# Minibinder substitutions against an Escherichia coli GTP-binding protein

The target was a GTP-binding protein from Escherichia coli, possibly a single domain of it. Its site was a largely hydrophobic surface formed by helices, strands and loops.

Target sequence: MIAESIDPSAVRQFIIQYNIAMQKQLAAHPELANDEVALQEVNAALFKEYLPLLQKSEPTIKQPVRWKNALGELNANLDISIADPAKSSSSTNKDIKSLNFNMKLPLNVATETAKQLNLSEGMDAEKAQKRADKQISGMMTLGQMLQLITIDNNTASLQLRYTPGKVFFNGQEMSEEEFMSRAGRFVH

The starting binder had 66 residues and two helices: NKKKKRSRAMVIFLILLIALILGFFAGFLTSPGDDEEFEKAKKQFLKSLKEAMEFVKKLEKEEKKE

The predicted pose of the binder on its target:
Amino acid sequence: MIAESIDPSAVRQFIIQYNIAMQKQLAAHPELANDEVALQEVNAALFKEYLPLLQKSEPTIKQPVRWKNALGELNANLDISIADPAKSSSSTNKDIKSLNFNMKLPLNVATETAKQLNLSEGMDAEKAQKRADKQISGMMTLGQMLQLITIDNNTASLQLRYTPGKVFFNGQEMSEEEFMSRAGRFVH
Amino acid sequence: NKKKKRSRAMVIFLILLIALILGFFAGFLTSPGDDEEFEKAKKQFLKSLKEAMEFVKKLEKEEKKE
Repeated sequence: MIAESIDPSAVRQFIIQYNIAMQKQLAAHPELANDEVALQEVNAALFKEYLPLLQKSEPTIKQPVRWKNALGELNANLDISIADPAKSSSSTNKDIKSLNFNMKLPLNVATETAKQLNLSEGMDAEKAQKRADKQISGMMTLGQMLQLITIDNNTASLQLRYTPGKVFFNGQEMSEEEFMSRAGRFVH
Repeated sequence: NKKKKRSRAMVIFLILLIALILGFFAGFLTSPGDDEEFEKAKKQFLKSLKEAMEFVKKLEKEEKKE
């Protein structure tokens, strides 16, 4: 994880205060340890309460992921630019300047990765290859059916960009409302 | 109505969606790709997406109470 423009003392204060508050919640409500929904709600509330300690520096958080094998490289990147609500000019979402997620997966690299995992499970090379081919074929088919990926030059890719009021997803720009509406039509 | 308040809920939904997408692809690297597993993966993804959308709607209601 790469964090830019972060004040180190702000990070330290956030970590300290968040942990103290979380331990208080767990001590007062031990049942939270066994209730994932309630725990998620407490986590969200505490994060909301203490996030301003970080937002003053308007940090950008980047998480690149690169995975290599003999055939090439799989790439993913998550890039979040956080806003100070007091300084934000956006009326739409004053906590975030932008969120970017992209992923590129050359299908031959993905197949080789699956094959190596199958070999590590004890399969012989012929069976490992055949299973990997089927795994990636299923992934491509279902990923396209669910509109998660596009395929070009034997490479599956996904692009998601968000700024307040706008979502860009796999070549299509739309409003927040339209994006949620399209997701809702999938789960109908 | 068109009075959809923008909130932290949209960013939370996008993060949940990204986690869902990553889990979807990781699942194919570790599970067989037969027709039965294909249908299970489809159903699980859609169920999880629906749950994420419902969770975000609850967060939006709580923010409006404030």

All structures and outcomes were computed, and none was confirmed by experiment. Each mutant was built from and compared with the reference, meaning the best design so far. Substitutions always refer to the binder.

## F13A and E66R

F13, in the first helix, lay against target F179 and M180, while terminal E66 formed a salt bridge with target K48. The mutant was predicted to lose much of its affinity, and no reliable complex emerged. Removing an aromatic ring and turning a charge attraction into repulsion could each have contributed.

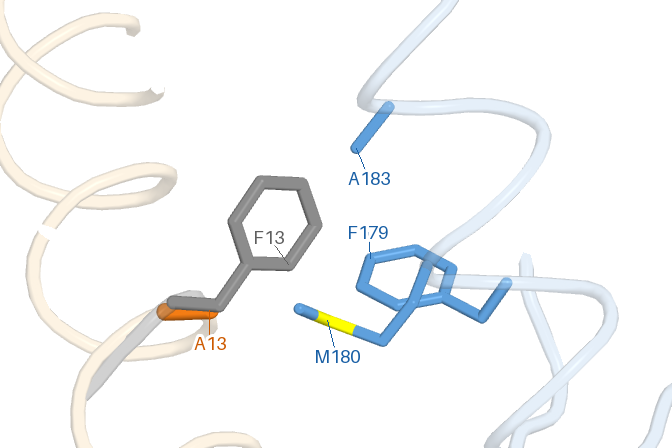
F13A beside target F179, M180 and A183, with the old side chain gray, the new one orange and target residues blue. Throughout, dashed lines are the polar contacts of just the one model drawn; only those that persist from model to model count as bonds in the text.

## L14R, L46Y and F55L

L14 touched target L160, Y162 and F179. In the second helix, L46 touched target L146 and F186, and F55 had no stable partner. This binder fell far short of the reference in predicted binding. Its placement was uncertain, but arginine's charge probably suited the hydrophobic surroundings of position 14 poorly.

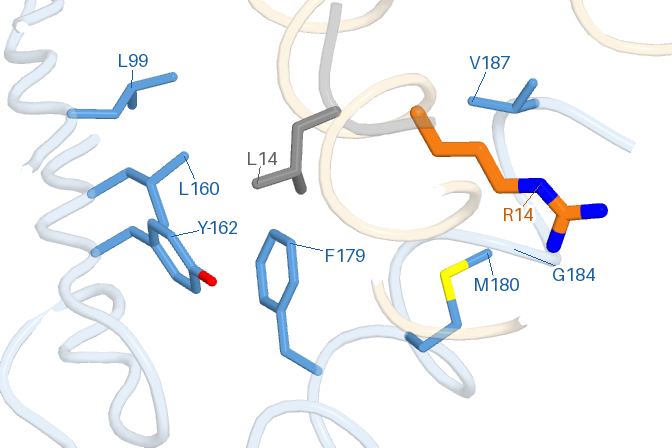
L14R among target L160, Y162 and F179.

## L14R and F38I

Here the same L14 substitution accompanied a change at F38, which rested on target G138, T141 and L142. With both included, predicted binding dropped far below the reference, again without a dependable pose. The recurrence cast suspicion on L14R, although it was never tested alone.

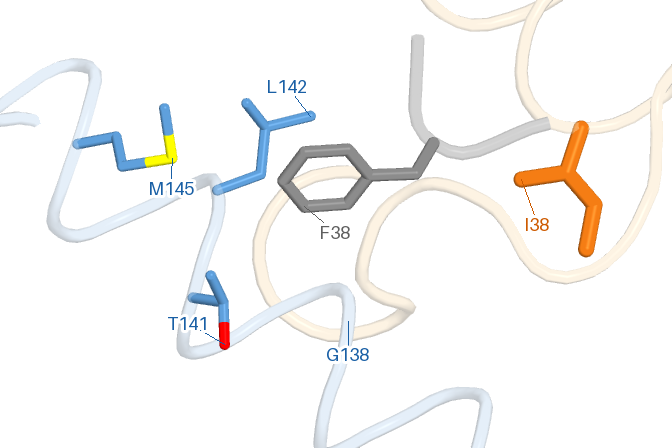
F38I overlaid on the earlier pose, near target G138, T141 and L142.

## R6N, S7T and K50A

R6 grazed target T92, S7 grazed target T92 and N93, and K50 lay on target V187. The mutant was modelled as a much weaker binder and could not be placed reliably. Alanine may have sacrificed packing by lysine's long chain, but these modest contacts did not explain so large a loss.

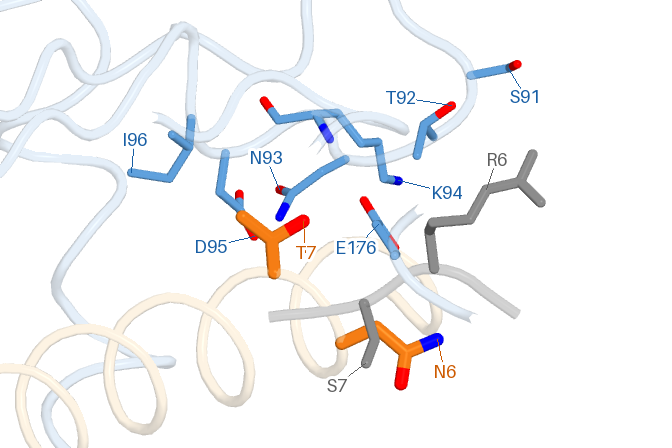
S7T and R6N overlaid on the earlier pose, near target T92 and N93.

## R6K and F25M

R6 only brushed target T92, whereas F25 nestled against target M103, M139 and I149. Following these substitutions, the target was predicted to be bound less well. K6 formed a salt bridge with target E177, but M25 lost target I149 and binder L22 lost target F101. Flexible methionine probably filled the space less well than the ring.

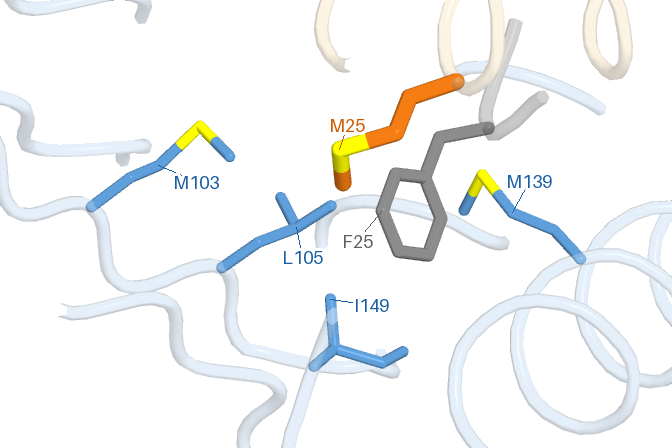
F25M among target M103, M139 and I149.

## R6K and M10F

R6K was paired this time with a change at M10, which contacted target Y162, E176, F179 and M180. The mutant gained predicted affinity and became the reference, carrying both substitutions forward.

K6 again paired with target E177. F10 kept methionine's partners and added target V167, while binder F25 and L29 reached target L148 and L117, respectively. A ring plausibly suited this aromatic patch. Since R6K also appeared in the preceding mutant, the salt bridge was no guarantee of improvement.

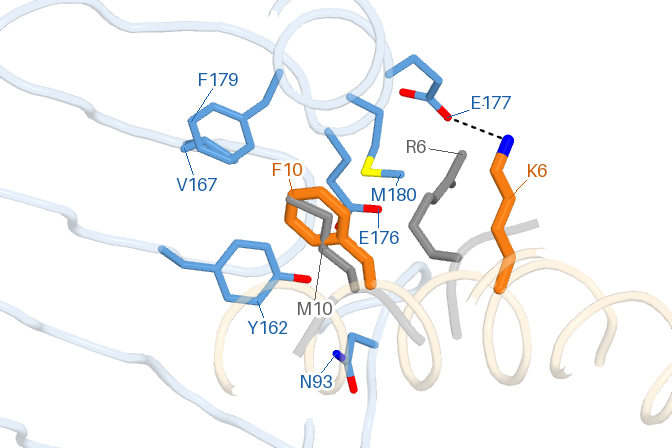
M10F and R6K near target Y162, V167, E177 and F179.

## R8I and L46K

R8 formed a salt bridge with target D95, and L46 sat against target L146 and F186. This binder underperformed the reference in the prediction. I8 and K46 only skimmed those partners. Losing a charge pair and putting a charge on a hydrophobic patch were both plausible costs.

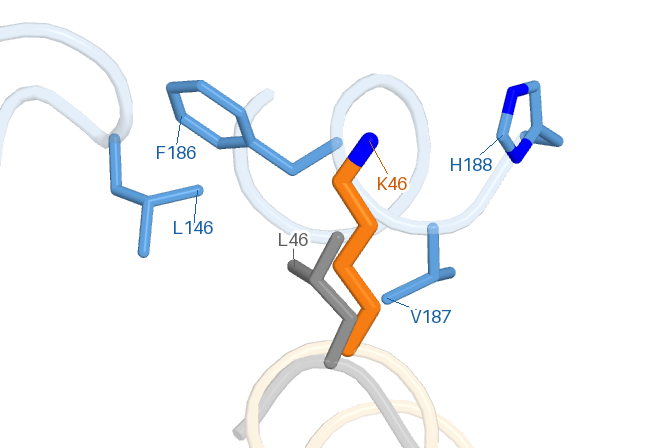
L46K beside target L146, F186 and V187.

## L14V and F28V

L14 contacted target Y162 and F179. F28 covered target G138, M139 and L142 and made a backbone hydrogen bond with target Q135. With valine at both positions, expected binding was far poorer. V14 touched target L99 instead, and V28 kept only target M139. Valine was probably too short, and its branching also suits helices less well.

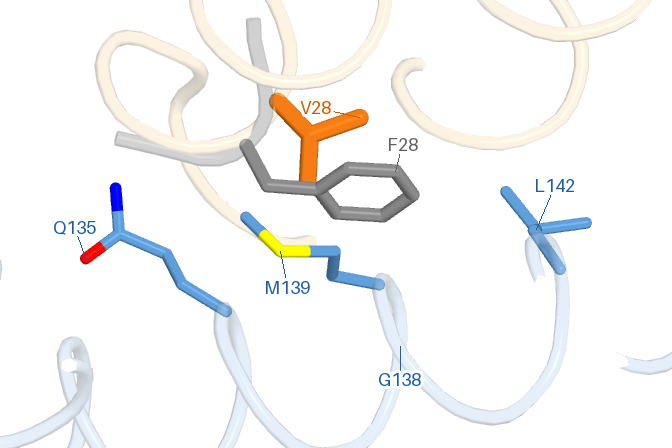
F28V near target Q135, G138, M139 and L142.

## K5Q, I12L and M53Y

K5 and I12 had no consistent target partners, while M53 lay on target M180, A183 and G184. The mutant was about equal to the reference in predicted binding and was not adopted. Q5 stayed free, L12 brushed target L51, and Y53 added target H188 to the existing contacts. Position 53 apparently had room for a ring, without evident benefit.

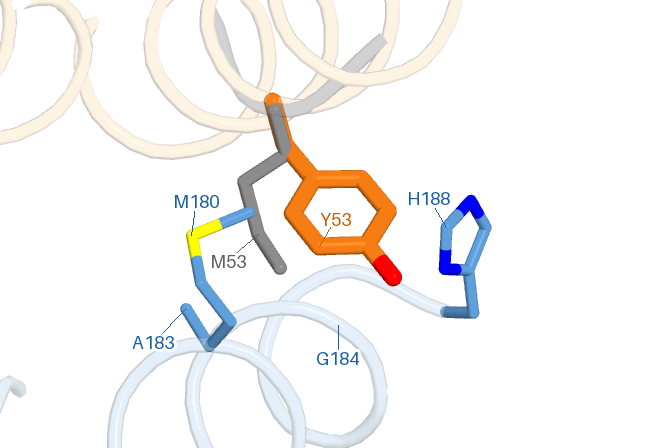
M53Y near target M180, A183, G184 and H188, with the old binder overlaid on the new pose.

## R8M, I18M and L46F

R8 paired with target D95, I18 touched target L99, F101 and L160, and L46 touched target L146 and F186. After these substitutions, modelled binding was far worse.

M8 stayed against target D95 without a salt bridge, M18 lost target L99, and F46 kept leucine's partners. The pose shifted, separating binder F24 from target L146 and L148. The bulkier F46 may have displaced this neighboring packing, though its effect was not isolated.

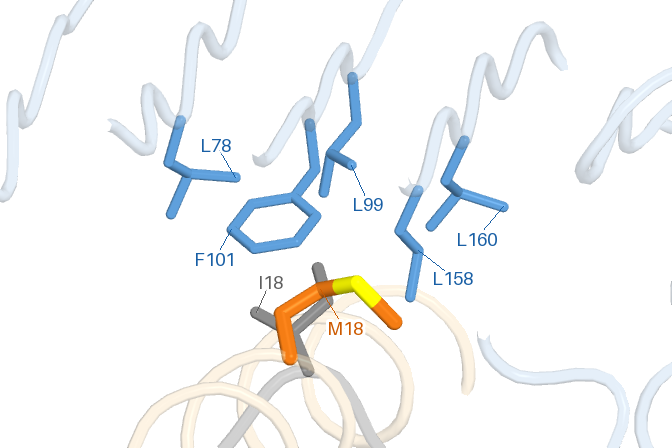
I18M among target L99, F101 and L160.

## V11A, S31K and L46K

V11 contacted target I96 and Y162, and L46 contacted target L146 and F186. S31, in the connecting loop, made backbone hydrogen bonds with target R131 and Q135. The mutant lost predicted affinity.

A11 no longer reached target Y162, K31 lost the bond to target R131, and K46 again made only glancing contact. Reduced hydrophobic packing was a likely cause, perhaps compounded by placing lysine near the target's arginine.

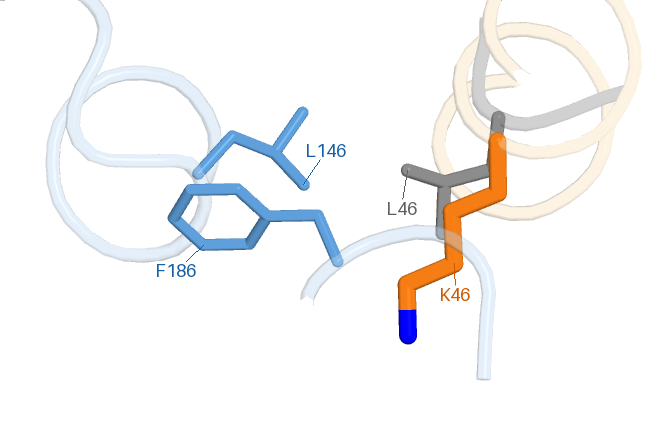
L46K next to target L146 and F186.

## K4A, S7R and L17F

K4 brushed target T92. S7 hydrogen-bonded to that residue's backbone and touched target N93, while L17 contacted target F179. This binder was predicted to outbind the reference and replaced it, with all three substitutions retained.

A4 had no stable partner, R7 lay against target P164, and F17 reached target L148 and F169 as well as F179. Binder R8 gained a backbone hydrogen bond to target E4, and binder V11 met target I6. Fuller packing by F17 and new contacts with the target's N-terminus may both have helped.

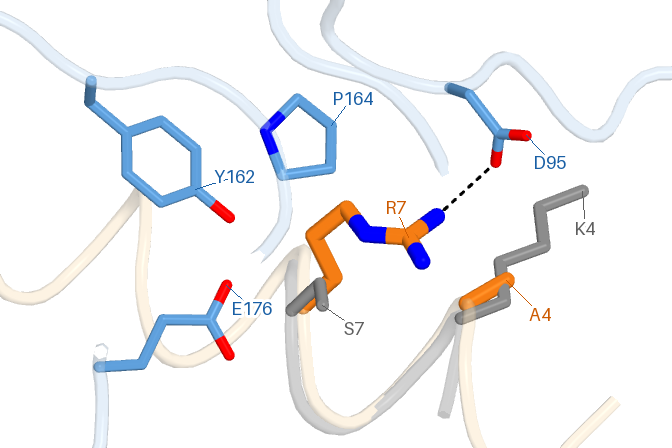
S7R and K4A with target D95, Y162, P164 and E176, the old binder overlaid on the new pose.

## A9I and I15L

A9 had no lasting contact, whereas I15 fitted against target I6, V11, F14 and L54. With these substitutions included, predicted binding fell below the reference. I9 remained free, and L15 touched only target V11 and L99. The pose moved, and binder R8 and V11 lost their contacts with the target's N-terminus. Isoleucine's shape may have mattered, since leucine is similarly hydrophobic.

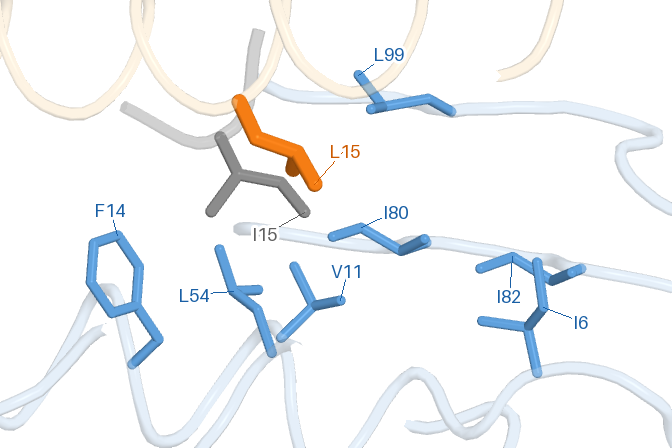
I15L among target I6, V11, F14, L54 and L99.

## R7K, L46F and L59R

R7 rested on target P164, L46 on target L146 and F186, and L59 on target I2 and L51. The mutant was computed to be a much weaker binder. K7 kept its partner, but F46 lost target F186 and R59 had no stable contact. Binder R8 and V11 again lost their hold on the target's N-terminus. Poor fit at position 46 and a charge at position 59 were plausible reasons.

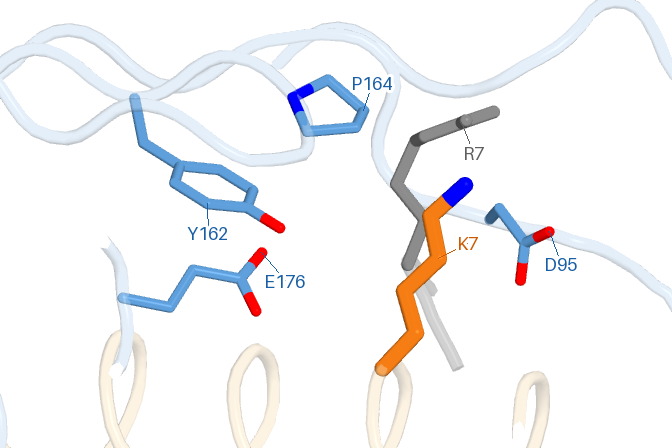
R7K near target Y162 and P164.

## V11H and F17M

V11 touched target I6, I96 and Y162, and F17 touched target L148, F169 and F179. Following these substitutions, the target was expected to be bound less well. H11 hydrogen-bonded to target Y162 but lost target I6, and M17 merely grazed target F179. The new hydrogen bond apparently could not offset the lost hydrophobic packing.

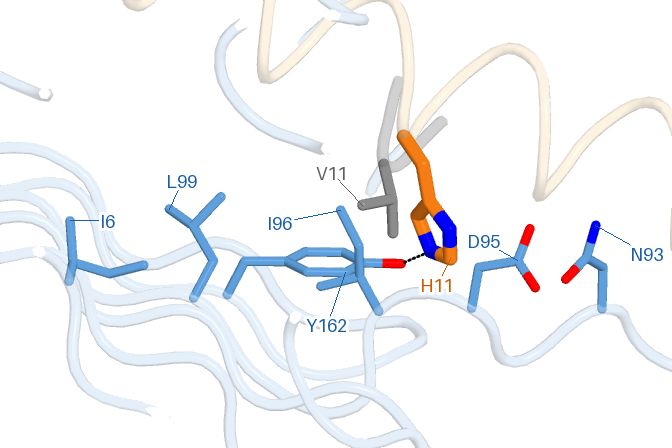
V11H near target I6, I96 and Y162.

## Final design

The best design carried K4A, R6K, S7R, M10F and L17F. It had a confidently modelled interface and was predicted to bind far better than the start.

Final sequence: NKKAKKRRAFVIFLILFIALILGFFAGFLTSPGDDEEFEKAKKQFLKSLKEAMEFVKKLEKEEKKE

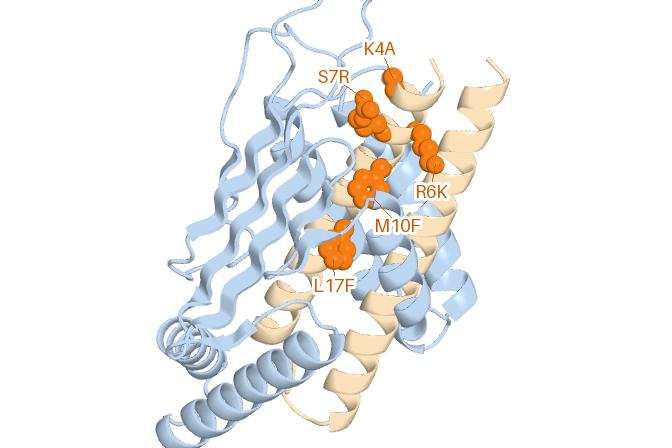
The final complex, with the target pale blue, the binder pale orange and side chains that differ from the start as orange spheres.

## What the predictions favored

Because substitutions came in groups, single-position preferences remained inferences. The predictions favored a hydrophobic first helix, with phenylalanine at binder positions 10, 13 and 17 around target F179, and at 25 and 28 around target M139. Between the rings, they favored V11, L14, I15 and I18 on the binder. In the second helix, they favored L46 against target L146 and F186, and L59 against target I2 and L51, while position 53 appeared to tolerate methionine or tyrosine.

Charged residues fitted near the binder's N-terminus, where K6 paired with target E177, R7 lay on target P164 and R8 bonded to the target's backbone. The predictions argued against charges on hydrophobic patches, smaller or more flexible replacements for contacting rings, and even similar hydrophobic swaps at closely fitted positions. Every mutant that replaced binder L14 or L46 had weaker predicted binding.